Side-chain replacements in a nanobody against an NlpC/P60 protein

The target is an NlpC/P60 family protein from Micrococcales: MVAPPNGNVVQTAIAFARSQLGKPYVLGGAGPNTWDCSGLTMKAYAYAGVYIGAHSVNDQYYTARNKGQLVSYGAKQAGDLIFWGSGPGDFYHVGIYIGNGQMIAAPTEGDVVKVQSVWGSPWSQVARPSA

The starting nanobody, numbered sequentially along its chain, is: QVQLVESGGGLVQAGGSLRLSCAASGATFSRLNMTWFRQAPGKEREFVAAVAPNGRGKTYLPSVKGRFTISRDNAKNTVYLQMSSLKPEDTAVYYCGGTYTNSVRDVSSYDYWGQGTQVTVSS

Modelled complex:
């Protein structure tokens, strides 16, 4: 149903996100010096040549849904977008899964872009923009 | 739909303080980034401050940082701008705006605007 991930796109987007490690979280941040969660995902995939939606967690979910790129959380692969929130319209956070239970994200005010373990109770679907 | 109504503007001496309020009506206030912009005569609308839906993330125009504080009360569907150490260059019509995107500095990203409230700072 969903196309397989494109490995060049995934590697490029993740490499971009890794190059932003340590930069501060700021509401409205979309680079180059500061980031918020959906600004990071948007620009990482834009660097890889892929439009994933506007600077909005919910729009990025809707964009993936409209493109048929949503996959069950249990089938997540590197490059997939992981969402937090109570459902479409109420998502508040997004990160880029990098495998082995880890993600890169711009987490919240007072923190920095970082690699971290996937935490909490993510939404039951992930987005696969490289598909 | 969301309707926004600003209040609290007026005339104040330089160095003084004002608190602006923006009352929202509509079901989706708690999902919006809320923002104050200002417009002086002959100038474009300028970003002043934004606050995230949960009230925690905030960002400010550099020239007002430390003097202005944005806040929100989601139970009252109201956003505030506390202005202190006011300068004549702060004179403008202040507008409350709401957007579902985090492009908070971009005027074109805003879905909802209030009518504006005049702030005049005399020297």
């Amino acid at each position: 149903m969903v196309a397989p991930p494109n490995g060049n796109v995934v590697q490029t987007a993740i490499a971009f996100a890794r190059s932003q490690l340590g930069k501060p979280y700021v509401l409205g941040g979309a680079g180059p010096n500061t980031w918020d969660c959906s600004g990071l995902t948007m620009k990482a995939y834009a660097y890889a040549g892929v439009y994933i939606g506007a600077h909005s967690v919910n729009d990025q979910y809707y964009t993936a849904r409209n493109k048929g790129q949503l996959v069950s959380y249990g089938a997540k692969q590197a490059g997939d977008l992981i969402f937090w929130g109570s459902g479409p319209g109420d998502f508040y956070h997004v990160g880029i899964y990098i495998g082995n239970g880890q993600m890169i994200a711009a987490p919240t005010e007072g923190d920095v872009v970082k690699v971290q373990s996937v935490w909490g109770s993510p939404w039951s679907q992930v987005a696969r923009p490289s598909a | 739909q969301v309707q926004l109504v600003e209040s609290g503007g007026g005339l104040v001496q330089a160095g003084g303080s004002l608190r602006l309020s923006c009352a929202a009506s509509g079901a989706t206030f708690s999902r919006l980034n809320m923002t104050w912009f200002r417009q002086a005569p002959g100038k474009e609308r300028e970003f002043v401050a934004a606050v995230a839906p949960n009230g925690r993330g905030k960002t400010y125009l550099p020239s007002v940082k430390g003097r202005f504080t944005i806040s929100r009360d989601n139970a009252k569907n109201t956003v505030y701008l506390q202005m202190s150490s006011l300068k004549p260059e702060d004179t403008a019509v202040y507008y409350c705006g709401g957007t579902y995107t985090n492009s908070v500095r971009d005027v074109s990203s805003y879905d909802y605007w209030g009518q504006g409230t005049q702030v005049t700072v005399s020297s």

All structures and binding outcomes here are predictions from computed models, not measurements.

G57Y+T101S is expected to weaken binding relative to the starting nanobody, our working design. G57 in CDR2 grazes the target's L27 and E109, and T101 in CDR3 grazes its H55 and S56. The mutant has no reliable pose. A tyrosine ring may crowd the space that glycine leaves open.

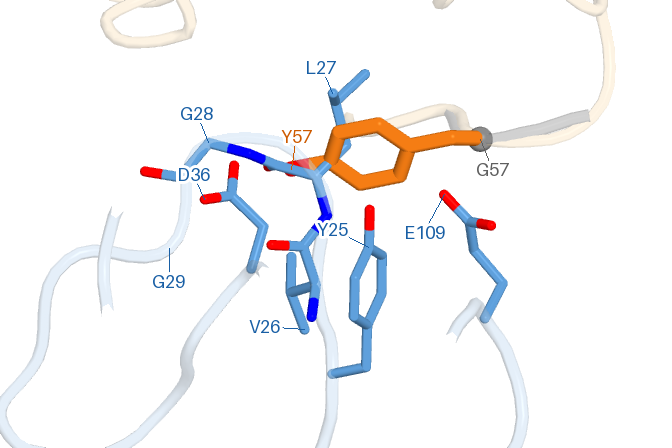
G57Y overlaid on the earlier pose near target L27 and E109, with the old side chain gray, the new one orange and target residues blue. Each close-up shows one of several predicted models, with close polar atoms joined by dashes; the text counts only contacts that most of the models share.

If R31I+N102P+S103A is tested, it should come out far behind the working design. R31 in CDR1 forms a salt bridge with target D90 and a hydrogen bond to the backbone of target G89. N102 in CDR3 hydrogen-bonds to target D36 and pairs backbones with target H55, which S103 only brushes. No dependable pose emerges, plausibly because isoleucine has no charge and proline lacks both the side-chain amide and the backbone NH.

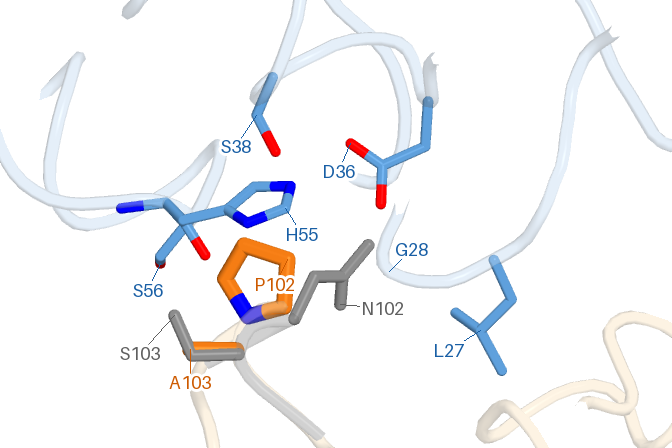
N102P and S103A overlaid on the earlier pose near target D36 and H55.

Note on G57I+N102Y: predicted affinity falls sharply. The model cannot place this mutant with confidence. Tyrosine can form hydrogen bonds, but its hydroxyl probably reaches too far to take over asparagine's bond to target D36, and isoleucine adds bulk near target L27.

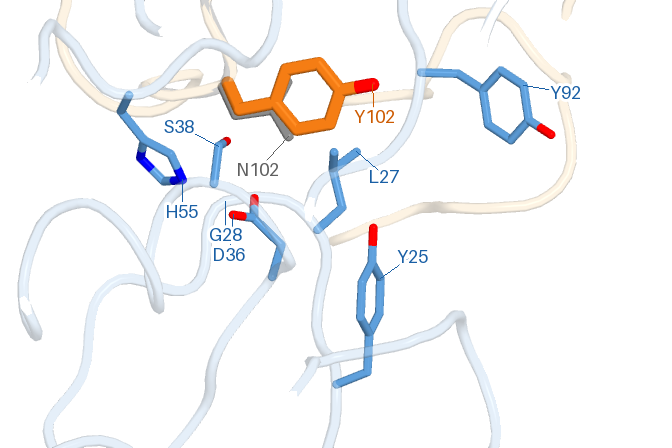
N102Y overlaid on the earlier pose near target D36, S38 and H55.

With R31I+G57M, the nanobody is predicted to rank below the working design as a binder. N102 is intact, yet the pose is uncertain. Losing the salt bridge to target D90 could be responsible, as could fitting a long methionine beside target L27.

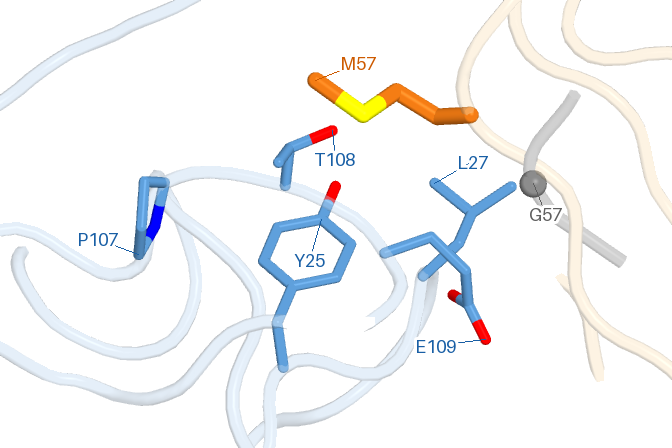
G57M near target Y25, L27 and E109.

R31S+S103N is expected to weaken binding. Serine is polar, but too short and uncharged to mimic arginine against target G89 and D90. That seems a likelier cause than the change at lightly engaged S103, though there is no trustworthy pose to check.

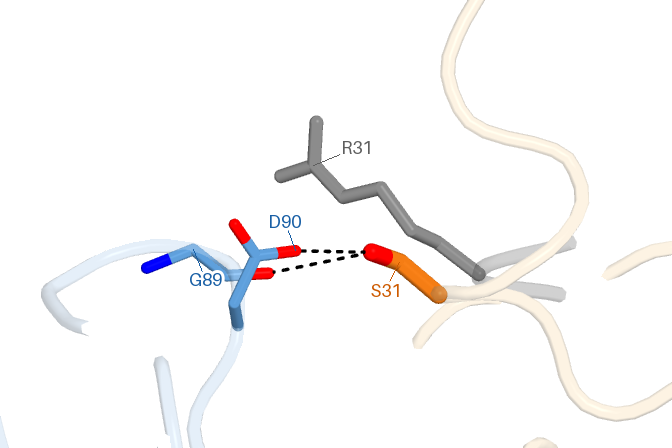
R31S near target G89 and D90.

If R31V+T59V+N102M is tested, it should fall far behind the working design. T59 in CDR2 only skims target V26 and L27, but the other two replacements put nonpolar groups where polar ones meet target D90 and D36. Leaving both aspartates without partners may explain why no clear pose forms.

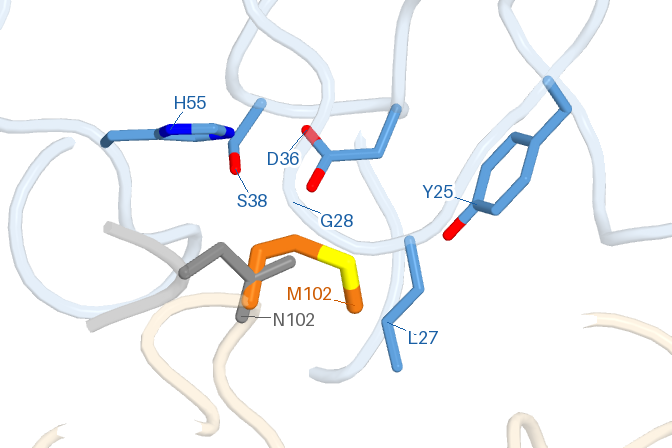
N102M near target D36, S38 and H55.

Note on N33R+G57E+S103T: predicted affinity drops steeply. Originally, N33 in CDR1 and G57 lie at the edge of target L27, and S103 at the edge of target H55. The new pose is unresolved. Two long, charged side chains may suit the leucine poorly, and target E109 could repel the glutamate.

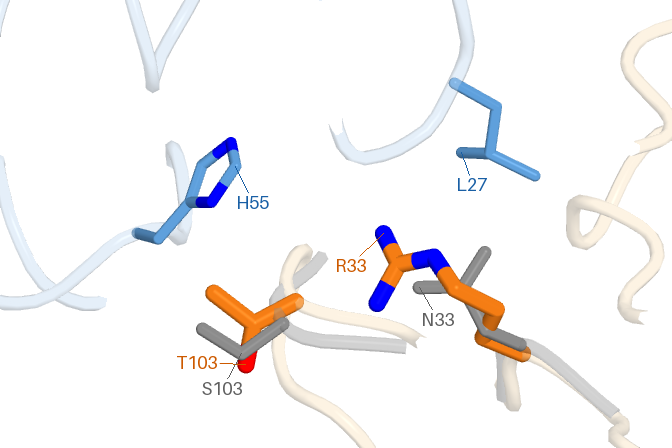
S103T and N33R overlaid on the earlier pose near target L27 and H55.

With R56K+T101S, the nanobody is predicted to bind less well than the working design. R56 in CDR2 makes only marginal contact with target E109, as T101 does with target H55 and S56. Both replacements are conservative, and these contacts do not explain the loss of a convincing pose.

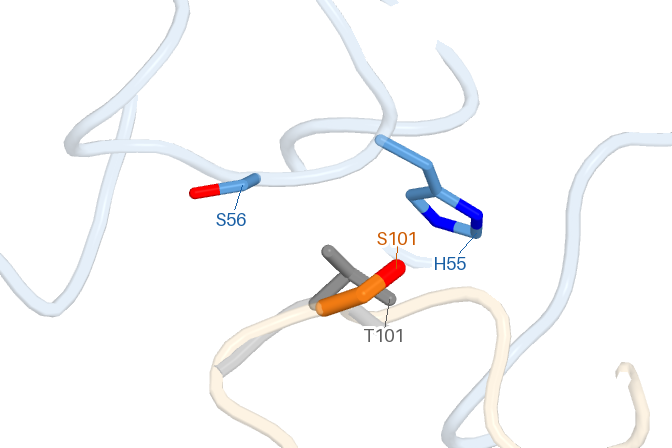
T101S overlaid on the earlier pose near target H55 and S56.

V51L+N102L is expected to weaken binding greatly. V51 in CDR2 hardly meets target L27, so suspicion falls on position 102. Leucine is close to asparagine in size, but its side chain cannot hydrogen-bond to target D36. The mutant has no settled pose.

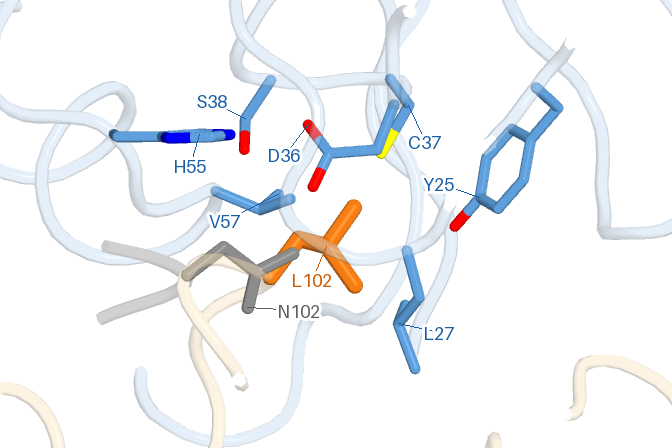
N102L near target D36, S38 and H55.

If G57A+V104I is tested, it should come out ahead, and it becomes the working design. A57 now packs against target L27. In CDR3, V104 only grazed target G28, whereas I104 rests against both L27 and G28. The binder's K58 also gains a backbone hydrogen bond to target E109. Each replacement adds just one carbon, which probably fills space around the leucine without crowding it.

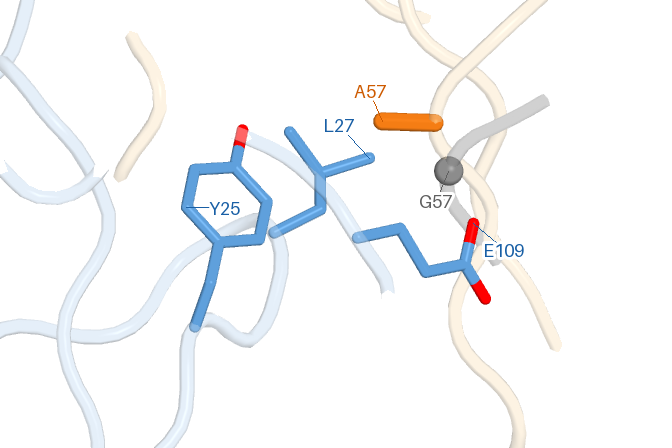
G57A near target Y25, L27 and E109.

Note on K58H+S103N: predicted affinity stays about the same. H58 keeps the backbone bond to target E109 and adds a side-chain bond to it, while N103 turns a faint contact with target H55 into a hydrogen bond. New bonds need not bring a net gain, perhaps because the groups must shed water to form them. The working design is unchanged.

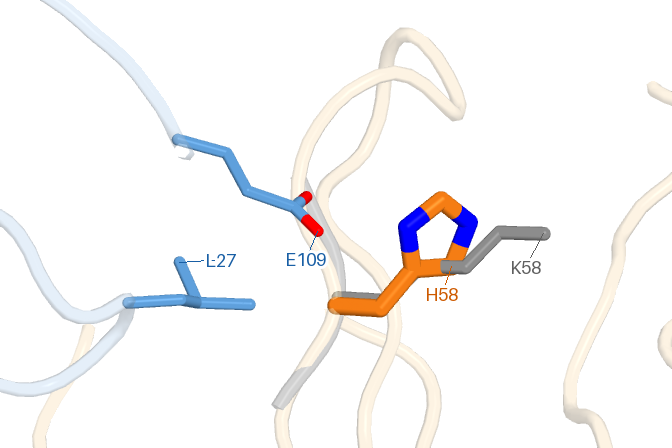
K58H near target L27 and E109.

With Y100G+N102W+I104R, the nanobody is expected to rank far below the working design as a binder. Y100 only brushes target S56, but glycine there may loosen CDR3. Tryptophan replaces the compact partner of target D36, and arginine brings charge to the nonpolar contact with target L27. No credible pose remains to tell these effects apart.

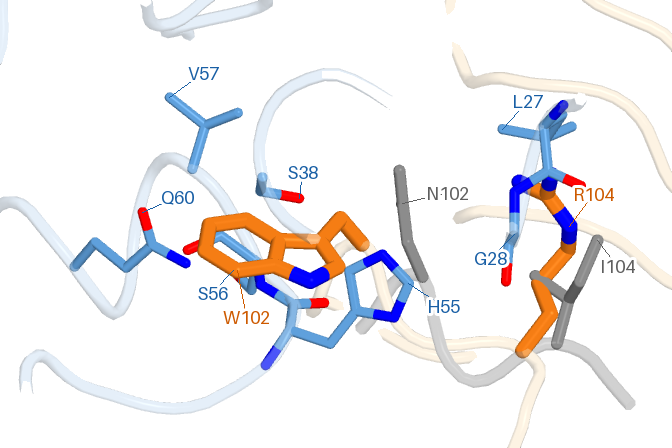
N102W and I104R overlaid on the earlier pose near target L27, G28 and H55.

A52S+N54H+K58H is expected to improve binding, and all three CDR2 replacements enter the working design. S52 packs against target L27 as alanine did. N54 had no steady contact, whereas H54 lies against target Y92, a suitable partner for an aromatic ring. H58 again adds a side-chain bond to target E109. Since K58H gave no gain alongside S103N, the ring contact may matter, but this mutant does not isolate it.

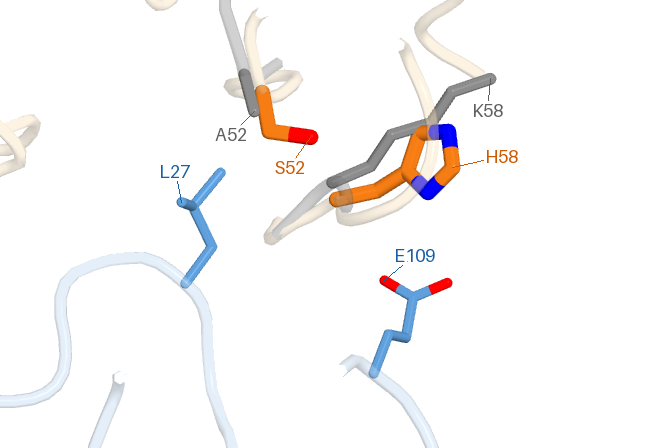
K58H and A52S near target L27 and E109.

If N33W+S52R is tested, it should trail the working design by a wide margin. N33 borders target L27 and S52 sits directly against it. Two very large side chains probably overfill this space, and the model finds no reliable pose.

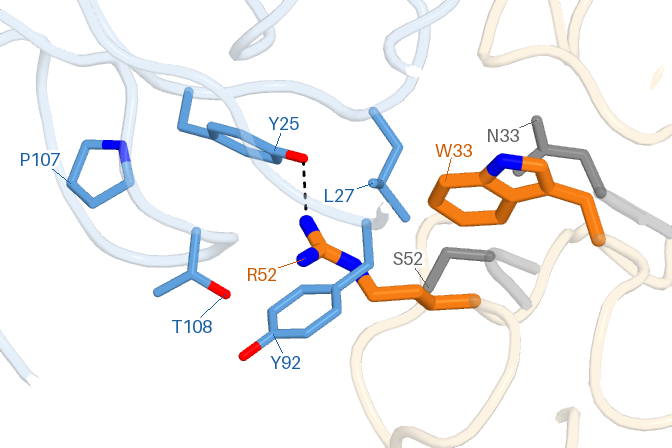
S52R and N33W near target Y25, L27 and Y92.

Note on H58K+Y100H+T101S: predicted affinity is much weaker. Lysine at 58 loses both hydrogen bonds to target E109, despite its complementary charge. H100 still grazes target S56, while S101 keeps only a faint contact with target H55. The lost bonds are the most visible cause, though the CDR3 replacements may contribute.

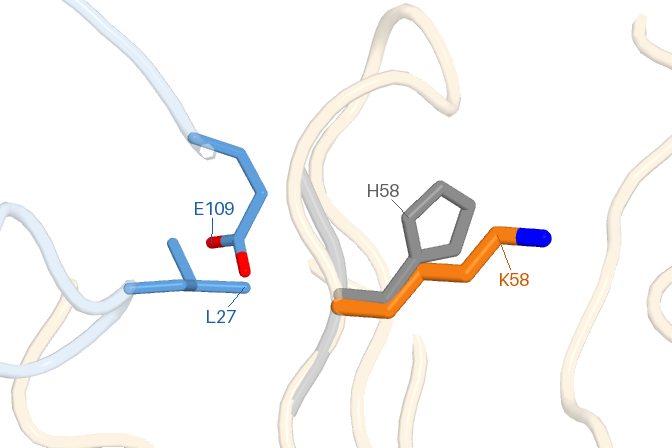
H58K near target L27 and E109.

With S52T+A57S+S103K, the nanobody is predicted to bind far less well than the working design. T52 still packs against target L27, but S57 only skims it and its neighbors. K103 now leans on target H55, the binder's R56 meets target Y92, and its R105 bonds to the backbone of target L27. Meanwhile, R31 loses its bond to target G89 and H58 its side-chain bond to target E109. The new contacts apparently cannot make up for those disrupted.

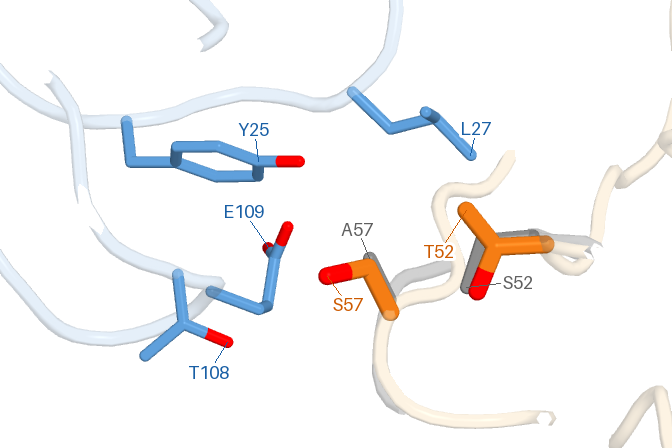
A57S and S52T near target Y25, L27 and E109.

H58K+I104V is expected to weaken binding greatly. Restoring these two starting residues removes both hydrogen bonds to target E109 and leaves only glancing contact between position 104 and target L27 and G28. This suggests that H58, I104 or both are important to the working design.

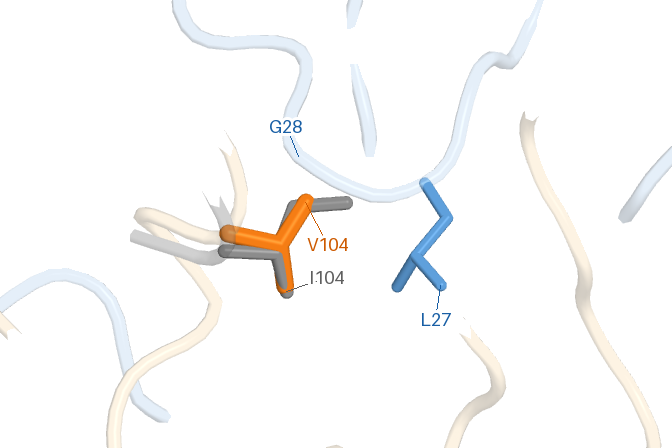
I104V near target L27 and G28.

The best design carries A52S+N54H+G57A+K58H+V104I. It is predicted to bind far better than the starting nanobody, although confidence in its modeled interface is only moderate.

Its sequence is: QVQLVESGGGLVQAGGSLRLSCAASGATFSRLNMTWFRQAPGKEREFVAAVSPHGRAHTYLPSVKGRFTISRDNAKNTVYLQMSSLKPEDTAVYYCGGTYTNSIRDVSSYDYWGQGTQVTVSS

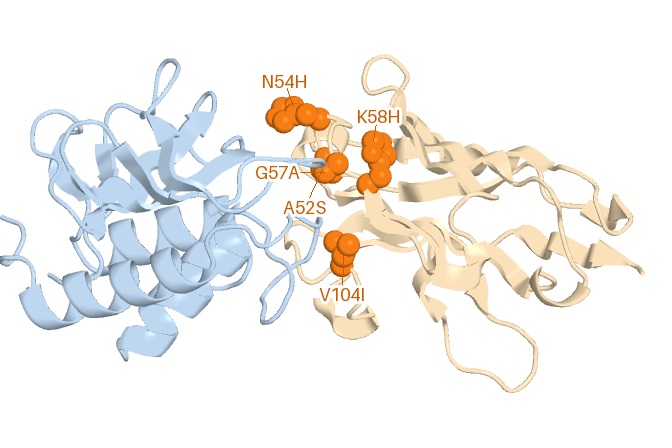
The final complex, with the target pale blue, the binder pale orange and side chains that differ from the start shown as orange spheres.

For this target, the predictions favor keeping two polar anchors: the binder's R31 against target G89 and D90, and its N102 against target D36 and H55. Every mutant replacing either is predicted to bind worse, and far worse whenever N102 changes, although each also carries other replacements.

Around target L27, the models favor a close fit, with a small residue at binder position 52, alanine at 57 and isoleucine at 104. At the edges they favor histidine at 54 to pack against target Y92, and histidine at 58 to hydrogen-bond with target E109. These preferences also come from combined replacements, so individual contributions remain uncertain.

The predictions argue against bulky or charged additions at binder positions 33, 52, 57 and 104, and against nonpolar substitutes for the anchors. Even the mild T101S appears only in mutants predicted to bind worse, and extra contacts at position 103 bring no evident benefit.